An arginine stands out on this target, a RusA family crossover junction endodeoxyribonuclease from Erysipelotrichaceae: it sits in a loop crowded with other positive charges. The binder is a 69-residue minibinder. Every structure and every binding effect here comes from computation, not from the bench.

Target: MITHHLKFTVKGEPVGKGRPRFVRATGRTYTPEKTVSYENLIAVTFEQNFPDFVPWDCPVEVYMTAYFSIPKSFSKKKHQMAVDELICPTKKPDTDNLAKCKDALNGIAWRDDALVVSEHVRKLYSETPRLEIEIYKWEAGE
Starting binder: QITLKEFYELLEELKVKNASLMKDENGPIIGASLEKGKYDVYLYAFANSDDPPDDEEVEVYILKRKRYQ

Co-folded model of the target and the binder:
């Protein structure tokens, strides 16, 4: 049996699904635009990793690991525990909100969100904040 | 690795009109877009604090997407 999977990394601190908001700088106001959301960063990152990808039209499993920056307020001991994954983030975004970020890949990695038959989301600390995404074709084993 | 002020100055030099703040409990992301030739260009700045001062250093990523015909 041939097993296909995709793996890619979205740079930067993970953000849960949310609405774009106004950007204000001294003397400037920018027009909010949905096309510059965190979901767009996920989608463009996927397309750069997998050019001309044809969305899968089969059941898939999705694994998302959100790596968050380690708070500077942590003691050296707690910082090392975070690096060693002995403690995990317990603040927002929640895992269900992070899971919704997979909607960025609807029509891109898979044809429709109903094809996602299994998803796993976890939150970890890292000195390199990022969102790692793995997608597997689900083949009925038996 | 520029300041938030320098990032905004870059947006002004590029004549960016559209940008969004994606504020979450894990720090703001500022995304901006512009068209350049056959590409849409996206700039993302990642700050570490909820209300970053102008002198905070931000990590900037630049991505482009070829406009599909």
């Amino acid at each position: 049996m041939i097993t296909h999977h995709l793996k890619f990394t979205v740079k930067g601190e993970p953000v849960g699904k949310g609405r774009p908001r106004f950007v204000r700088a001294t003397g400037r106001t920018y027009t909010p635009e949905k096309t510059v959301s965190y979901e767009n960063l996920i989608a463009v990152t996927f397309e750069q990793n997998f050019p001309d990808f044809v969305p899968w039209d089969c059941p898939v499993e999705v694994y998302m690991t959100a790596y968050f920056s380690i708070p500077k307020s942590f003691s050296k001991k707690k910082h090392q525990m975070a690096v060693d994954e002995l403690i995990c983030p317990t603040k927002k975004p929640d895992t269900d909100n992070l899971a919704k970020c997979k909607d960025a890949l609807n029509g891109i990695a898979w044809r429709d969100d109903a094809l996602v038959v299994s998803e796993h989301v976890r939150k970890l600390y890292s000195e390199t904040p990022r969102l790692e995404i793995e997608i597997y074709k689900w083949e009925a084993g038996e | 690795q520029i300041t938030l002020k320098e990032f905004y100055e870059l947006l002004e030099e590029l004549k960016v009109k559209n940008a969004s703040l994606m504020k979450d409990e894990n720090g703001p992301i500022i995304g901006a877009s512009l068209e350049k030739g056959k590409y849409d260009v996206y700039l993302y700045a990642f700050a570490n604090s909820d209300d970053p001062p102008d002198d905070e250093e931000v990590e900037v990523y630049i991505l482009k997407r070829k406009r599909y015909q």

The arginine is Arg21 of the target. Lys17 and Arg19 share its loop, and Lys91 and Lys92 add charge in another. Greasy surface lies nearby at Val15, Val23 and Val36, while a helix offers Leu41, Val44 and the acidic Glu47. In the starting model, the binder's first strand runs past Arg21, and its third and fourth strands cover the helix. Each mutant below is compared with the current lead, which at first is the starting design.

## Mutant 1: tyrosine 42 to asparagine

The change is on the binder's third strand. The mutant comes out behind in the prediction, and the starting design stays the current lead. Tyr42 lies against the target's Asn40 and Val44, on the helix. The model cannot settle Asn42 into a reliable position there. Asparagine is smaller, more polar and has no ring, so it probably covers this patch less well.

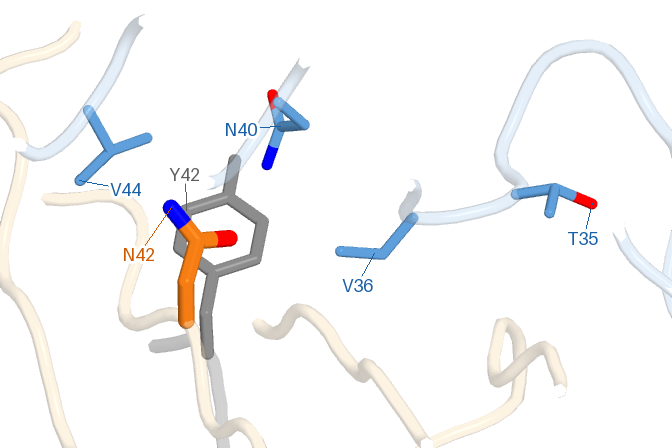
Tyrosine 42 to asparagine, with the old side chain gray, the new one orange and target residues Thr35, Val36, Asn40 and Val44 blue. Throughout, dashed lines are the polar contacts of just the one model drawn; the text goes by what most predictions agree on, which may be fewer bonds.

## Mutant 2: changes at 8, 18, 22 and 24

Four changes arrive together: tyrosine 8 to phenylalanine on the first helix, and asparagine 18 to serine, methionine 22 to glutamate and aspartate 24 to glutamine on the first strand. Predicted affinity is higher, and all four carry forward into the current lead.

Phe8 keeps the tyrosine's contacts with Val23 and Ala25 of the target, and Ser18 still meets Glu33. Glu22 holds on to Ser37 but leaves Val36. Gln24 gives up Asp24's hydrogen bond to the backbone of Gly16 and its contact with Pro93, and rests on Val15 instead. Elsewhere, Lys17 and Ala19 lose backbone pairing with Thr31, while Asn26 gains a hydrogen bond to Glu13. The group improves as a whole; no single change can claim the credit.

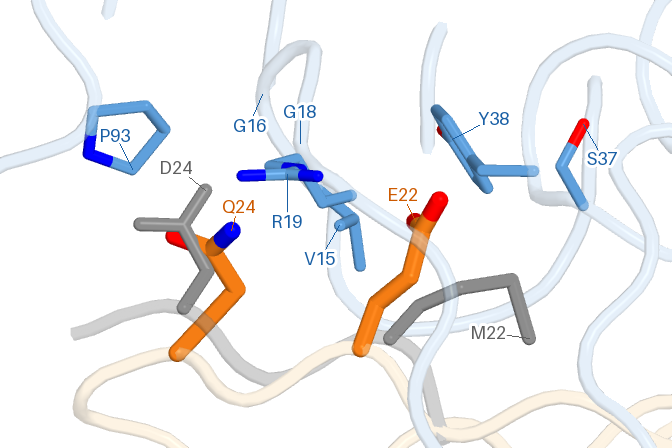
Methionine 22 to glutamate and aspartate 24 to glutamine, near target residues Val15, Gly16, Gly18, Arg19, Ser37, Tyr38 and Pro93.

## Mutant 3: isoleucine 29 to methionine

This second-strand change is predicted to improve binding, and Met29 joins the current lead. Both side chains lie against the target's Val15 and Tyr38, so the direct contacts look the same. Methionine is longer and more flexible, which may let it fill the space better, though the contact pattern does not prove it. Nearby, Ser18 and Ser20 of the binder pick up hydrogen bonds to Glu33, the latter to its backbone, and Lys23 loses touch with Arg21.

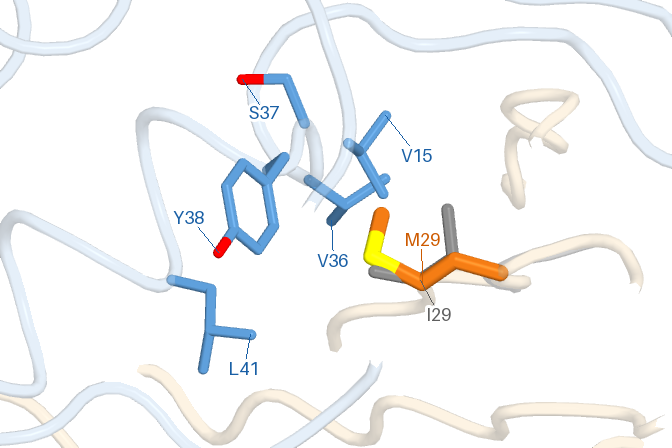
Isoleucine 29 to methionine, beside target residues Val15, Val36, Ser37, Tyr38 and Leu41.

## Mutant 4: changes at 19, 20, 24 and 25

The changes are alanine 19 to glycine, serine 20 to aspartate, glutamine 24 to glutamate and glutamate 25 to aspartate, along the first strand and into the loop after it. Together they make a poorer predicted binder, so the current lead stands.

Before, Ala19 touches Val23 and Tyr30 of the target, Ser20 hydrogen-bonds to the backbone of Glu33, Gln24 sits on Val15 and Glu25 on Lys91. Afterwards none of the four new residues holds a steady contact, and the whole binder shifts in its pose. Glycine has no side chain to replace alanine's contact, which may be part of the cost, but the changes cannot be separated here.

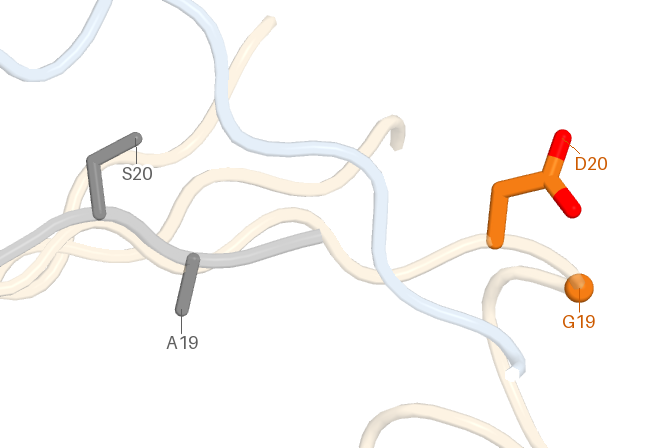
Serine 20 to aspartate and alanine 19 to glycine, with the old binder laid onto the new pose and no target residue close enough to be drawn.

## Mutant 5: phenylalanine 46 to methionine

On the third strand, this single change leaves the mutant far behind in the prediction, and the current lead keeps Phe46. The phenylalanine covers Gly12, Glu13 and Leu41 of the target. Met46 keeps the first two and reaches Val15 and Tyr38, but loses Leu41. The binder's Glu22 and Asn26 even gain hydrogen bonds to the target's backbone, while Ser18 and Ser20 lose theirs to Glu33. Methionine is greasy too, so the missing aromatic ring is the likelier reason for the large drop.

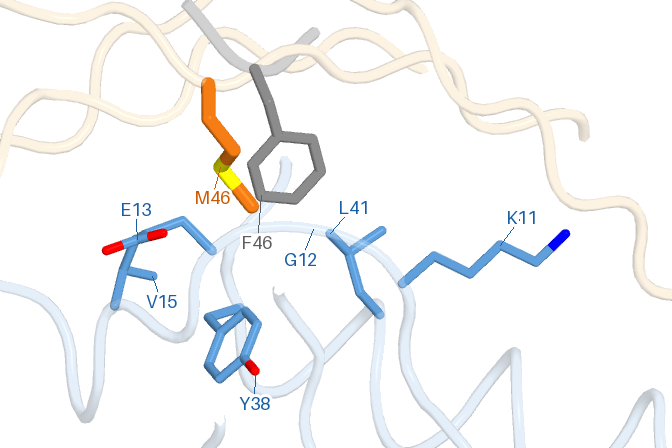
Phenylalanine 46 to methionine, near target residues Lys11, Gly12, Glu13, Val15, Tyr38 and Leu41.

## Mutant 6: changes at 20, 21, 26 and 33

Serine 20 becomes asparagine, leucine 21 phenylalanine, asparagine 26 histidine and serine 33 valine. The combination is predicted to impair binding, and none of it is kept.

Asn20 trades the serine's hydrogen bond to the backbone of Glu33 for contact with Val36. Phe21 still covers Arg21 and adds Val23, but the backbone pairing with Arg21 disappears. His26 loses Asn26's hydrogen bonds to Glu13 and Ser69, though it touches Glu13 and Phe68. On the second strand, Val33 rests on Val36, which Ser33 only grazes. The added greasy contact perhaps fails to repay the lost polar ones, but the share of each change is unknown.

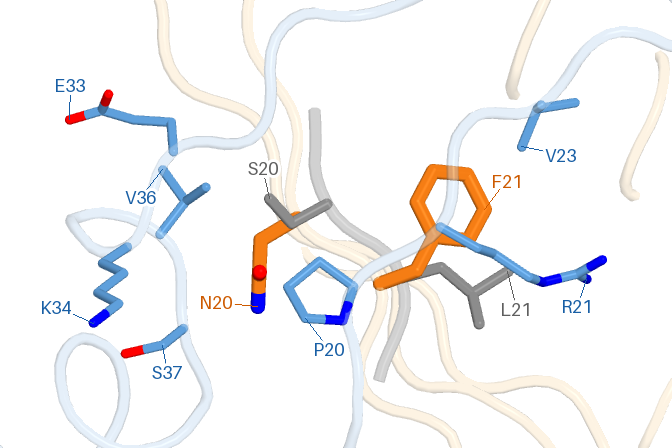
Serine 20 to asparagine and leucine 21 to phenylalanine, near target residues Pro20, Arg21, Val23, Glu33, Lys34, Val36 and Ser37.

## Mutant 7: leucine 21 to aspartate

Here position 21, on the first strand, changes alone, and predicted affinity is lower. Leu21 stays in the current lead. The result is instructive because the contacts look richer: Asp21 keeps the backbone pairing with the target's Arg21, forms a salt bridge with it and also touches Val23. Only Ser18's hydrogen bond to Glu33 is lost. Aspartate is smaller and far more polar than leucine, so the lost greasy cover may cost more than the new charge pair returns.

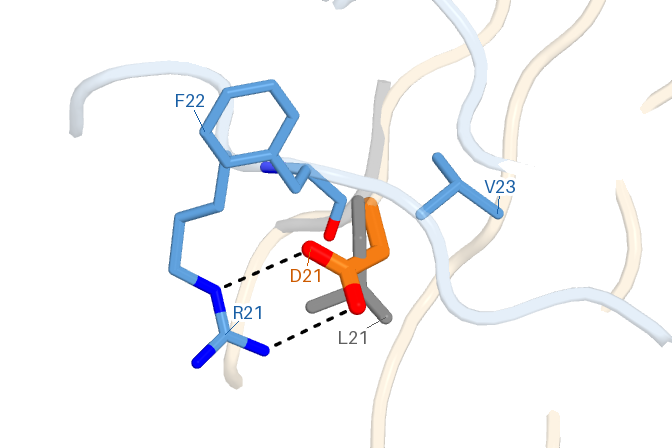
Leucine 21 to aspartate, beside target residues Arg21, Phe22 and Val23.

## Mutant 8: serine 20 to glutamate

This first-strand mutant comes out level with the current lead in the prediction, and the change is not carried forward. Ser20 hydrogen-bonds to the backbone of the target's Glu33. Glu20 gives that up and lies along Pro20, Thr35 and Val36 instead. Ser18 also loses its hydrogen bond to Glu33, and the backbone of Lys64 loses one to Gln48. The longer side chain's extra contacts probably just offset these losses.

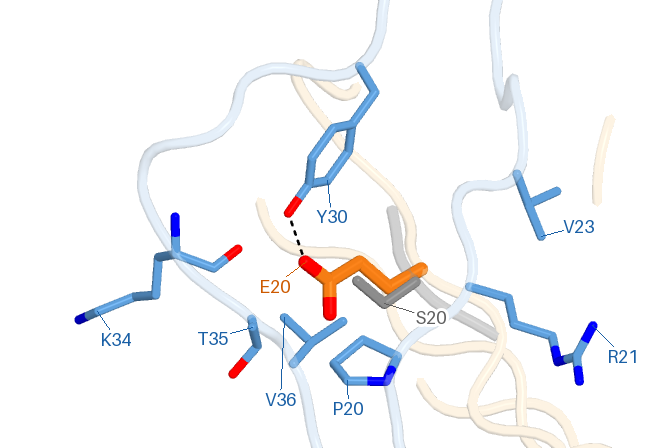
Serine 20 to glutamate, near target residues Pro20, Arg21, Val23, Tyr30, Lys34, Thr35 and Val36.

## Mutant 9: arginine 65 to glutamate

Reversing the charge on the fourth strand makes a poorer predicted binder, and Arg65 remains. The arginine forms a salt bridge with the target's Glu47, hydrogen-bonds to Asn40 and lies over Val44. Glu65 keeps only Val44 and now sits close to Glu47, negative beside negative. Repulsion in place of attraction is the likely reason for the fall.

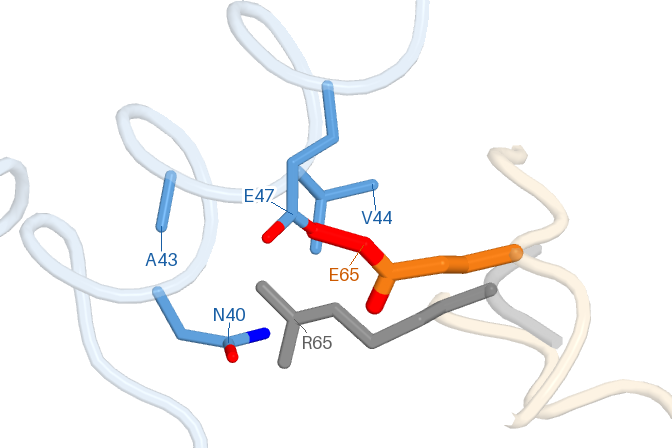
Arginine 65 to glutamate, beside target residues Asn40, Ala43, Val44 and Glu47.

## Mutant 10: tyrosine 42 to threonine

Position 42 changes again, and this time the mutant falls far behind in the prediction. The current lead keeps its tyrosine, which now touches Val36 as well as Asn40 and Val44 of the target. As with asparagine, the model finds no dependable placement for the new side chain. Both replacements are small and lack a ring, which suggests that the site needs tyrosine's broad aromatic cover.

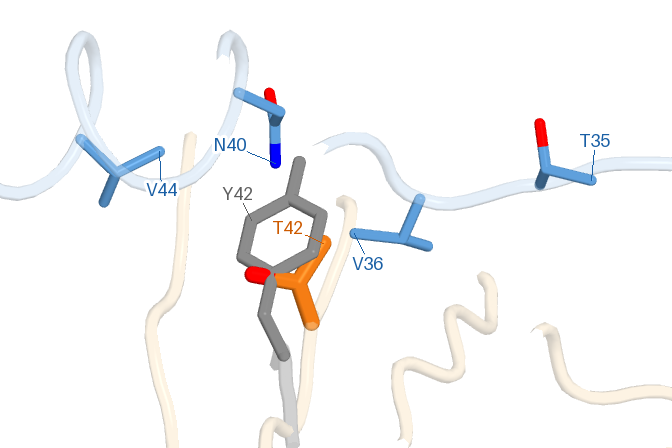
Tyrosine 42 to threonine, near target residues Thr35, Val36, Asn40 and Val44.

## Mutant 11: proline 28 to alanine

Predicted affinity is higher with this second-strand change, and Ala28 enters the current lead. Pro28 has no steady contact with the target, and Ala28 merely grazes Val15, so direct contact explains little. Proline is rigid and lacks a backbone NH, so alanine may let the strand settle more easily. Around it, Ser20 meets Pro20, Lys23 meets Arg21 and Gln24 hydrogen-bonds to the backbone of Val15, while Glu22 leaves Val15.

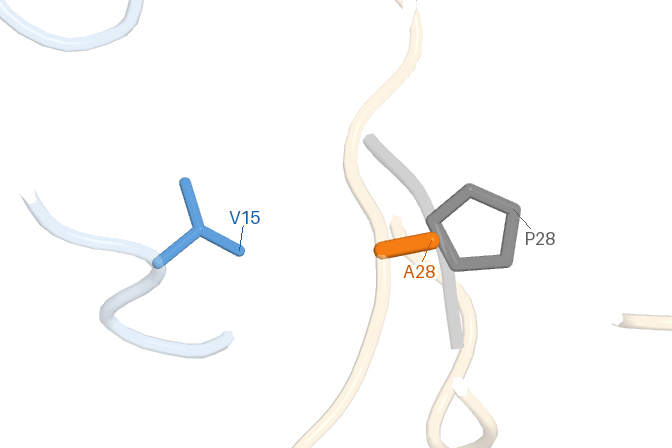
Proline 28 to alanine, beside target residue Val15.

## Mutant 12: serine 18 to alanine

The mutant comes out behind in the prediction, so Ser18 stays on the first strand. Serine rests against the target's Glu33; Ala18 turns to Tyr30 and Pro32. Lys17 and Ala19 gain backbone pairing with Ala25 and Val23, yet Phe8, Leu11 and Ala19 all lose contact with Tyr30. Alanine also lacks the hydroxyl that suits an acidic neighbor, a plausible part of the loss.

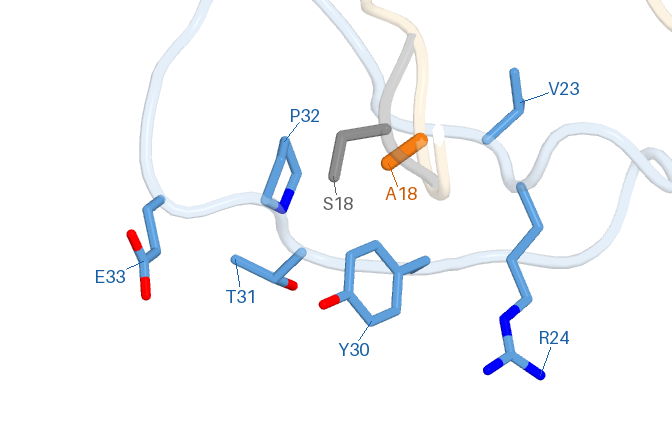
Serine 18 to alanine, near target residues Val23, Arg24, Tyr30, Thr31, Pro32 and Glu33.

## Mutant 13: isoleucine 30 to valine

Trimming this second-strand side chain gives a better predicted binder, and Val30 is carried forward. Ile30 rests on the target's Val23, which the shorter valine scarcely reaches. Phe46 gains Tyr38 and Asn48 gains Ser69, but Phe8 and Leu11 lose Tyr30, and Gln24 loses its hydrogen bond to Val15's backbone. These mixed contacts do not explain the gain.

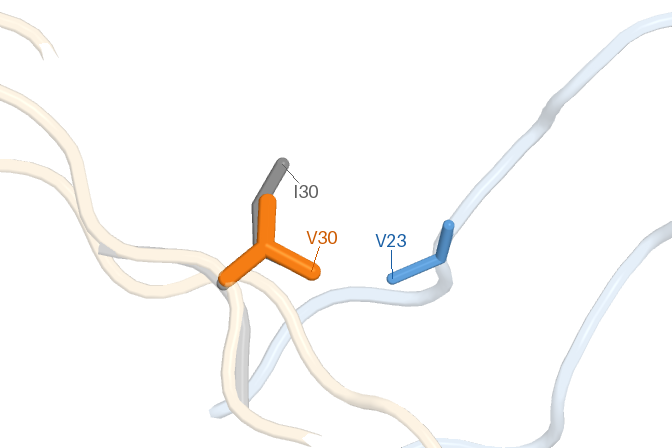
Isoleucine 30 to valine, beside target residue Val23.

## Mutant 14: lysine 23 to leucine

This first-strand change is predicted to impair binding severely, and Lys23 is retained. The lysine lies against the target's Arg21 despite their matching positive charges. Leu23 keeps that contact and removes the repulsion, so charge alone would suggest a gain. However, Leu21 loses its backbone pairing with Arg21, and Glu25 loses Lys91. Those losses may contribute, but the size of the drop remains largely unexplained.

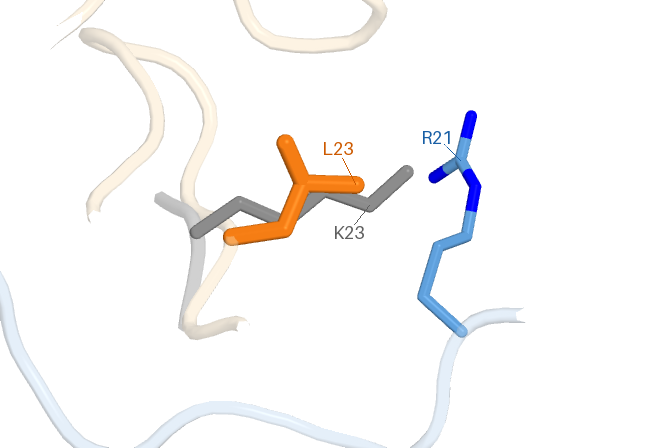
Lysine 23 to leucine, beside target residue Arg21.

## Mutant 15: glutamate 25 to lysine

With its charge reversed in the loop after the first strand, the mutant is a far poorer predicted binder. Glu25 stays. It touches Lys91 and Lys92 of the target and hydrogen-bonds to the backbone of Lys92. Lys25 keeps only Lys91, and Asn26 beside it loses its backbone pairing with Lys92. Putting a positive charge among positive charges is the probable fault.

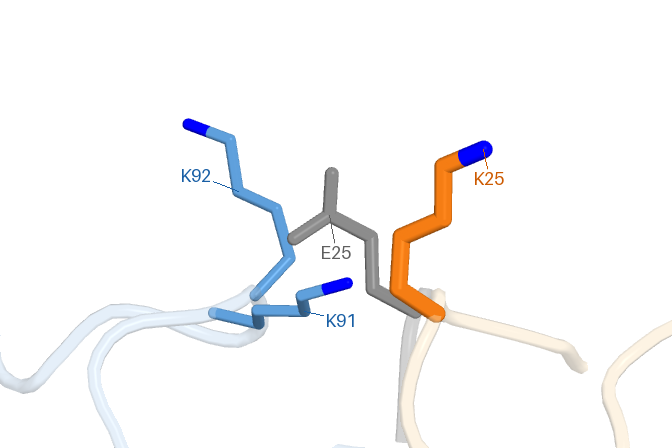
Glutamate 25 to lysine, near target residues Lys91 and Lys92.

## Mutant 16: leucine 63 to tryptophan

On the fourth strand, the larger side chain drops the mutant far behind in the prediction, and the current lead keeps Leu63. Leucine nestles against Leu41, Val44, Thr45 and Gln48 along the target's helix. The model cannot place Trp63 with any certainty. Tryptophan is much bulkier and probably does not fit the space leucine fills.

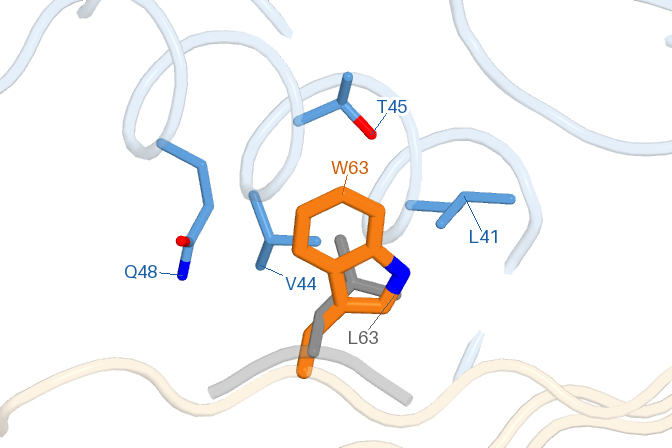
Leucine 63 to tryptophan, near target residues Leu41, Val44, Thr45 and Gln48.

## Mutant 17: leucine 63 to valine

The smaller side chain fares badly too: predicted affinity is much lower, and Leu63 stays. Val63 still touches Leu41 and Val44 but no longer reaches Thr45 or Gln48, and Asn48 of the binder loses Ser69. Since valine is also greasy, its shorter reach is the likely problem.

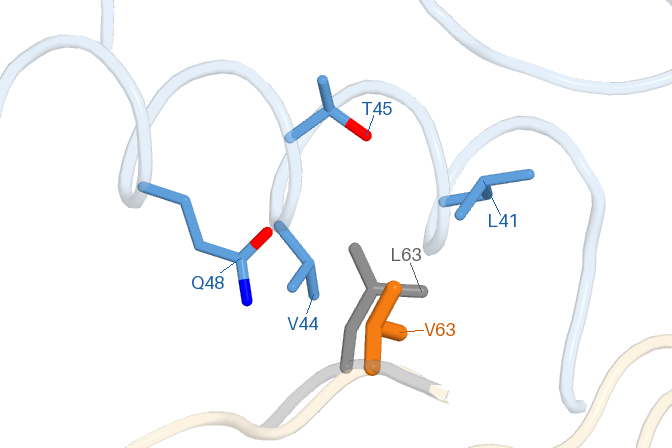
Leucine 63 to valine, near target residues Leu41, Val44, Thr45 and Gln48.

## The overall best

The best design is the one reached with valine 30. It carries Phe8, Ser18, Glu22, Gln24, Ala28, Met29 and Val30, and comes out far ahead of the starting design in the prediction.

Final binder: QITLKEFFELLEELKVKSASLEKQENGAMVGASLEKGKYDVYLYAFANSDDPPDDEEVEVYILKRKRYQ

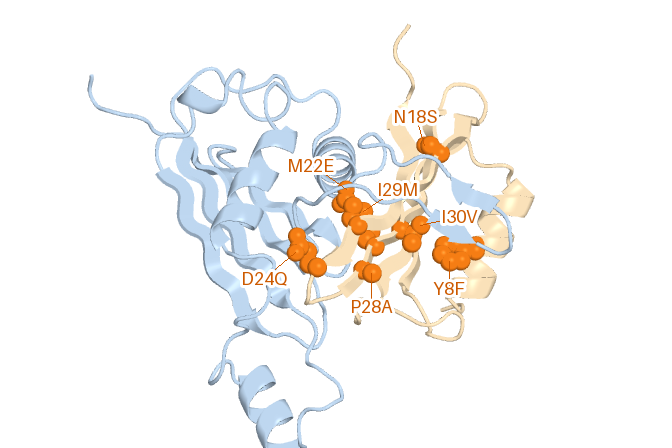
The whole final complex, with the target pale blue, the binder pale orange and the side chains that differ from the start shown as orange spheres.

## What this target wants from a binder

The predictions favor a greasy, well-fitted cover over the target's helix. Position 42 calls for a broad aromatic side chain against Val36, Asn40 and Val44; small replacements fail there. Position 46 favors phenylalanine over methionine, and position 63 favors leucine, with both a bulkier and a shorter side chain much worse.

Charge should oppose the target's at the edges. An arginine at 65 suits Glu47, and a glutamate at 25 suits Lys91 and Lys92; reversing either is predicted to hurt. Yet opposite charge is no universal remedy: at 21, leucine beats aspartate despite the latter's salt bridge with Arg21. Lysine 23 is also best left alone, for reasons the contacts leave unclear.

Along the first strand, serine is preferred to alanine at 18, near Glu33, while 20 tolerates either serine or glutamate. On the second strand, alanine at 28, methionine at 29 and valine at 30 are each favored over the starting residue, though their contacts only partly say why. The changes at 8, 22 and 24 helped only as part of a group, so their separate worth remains open.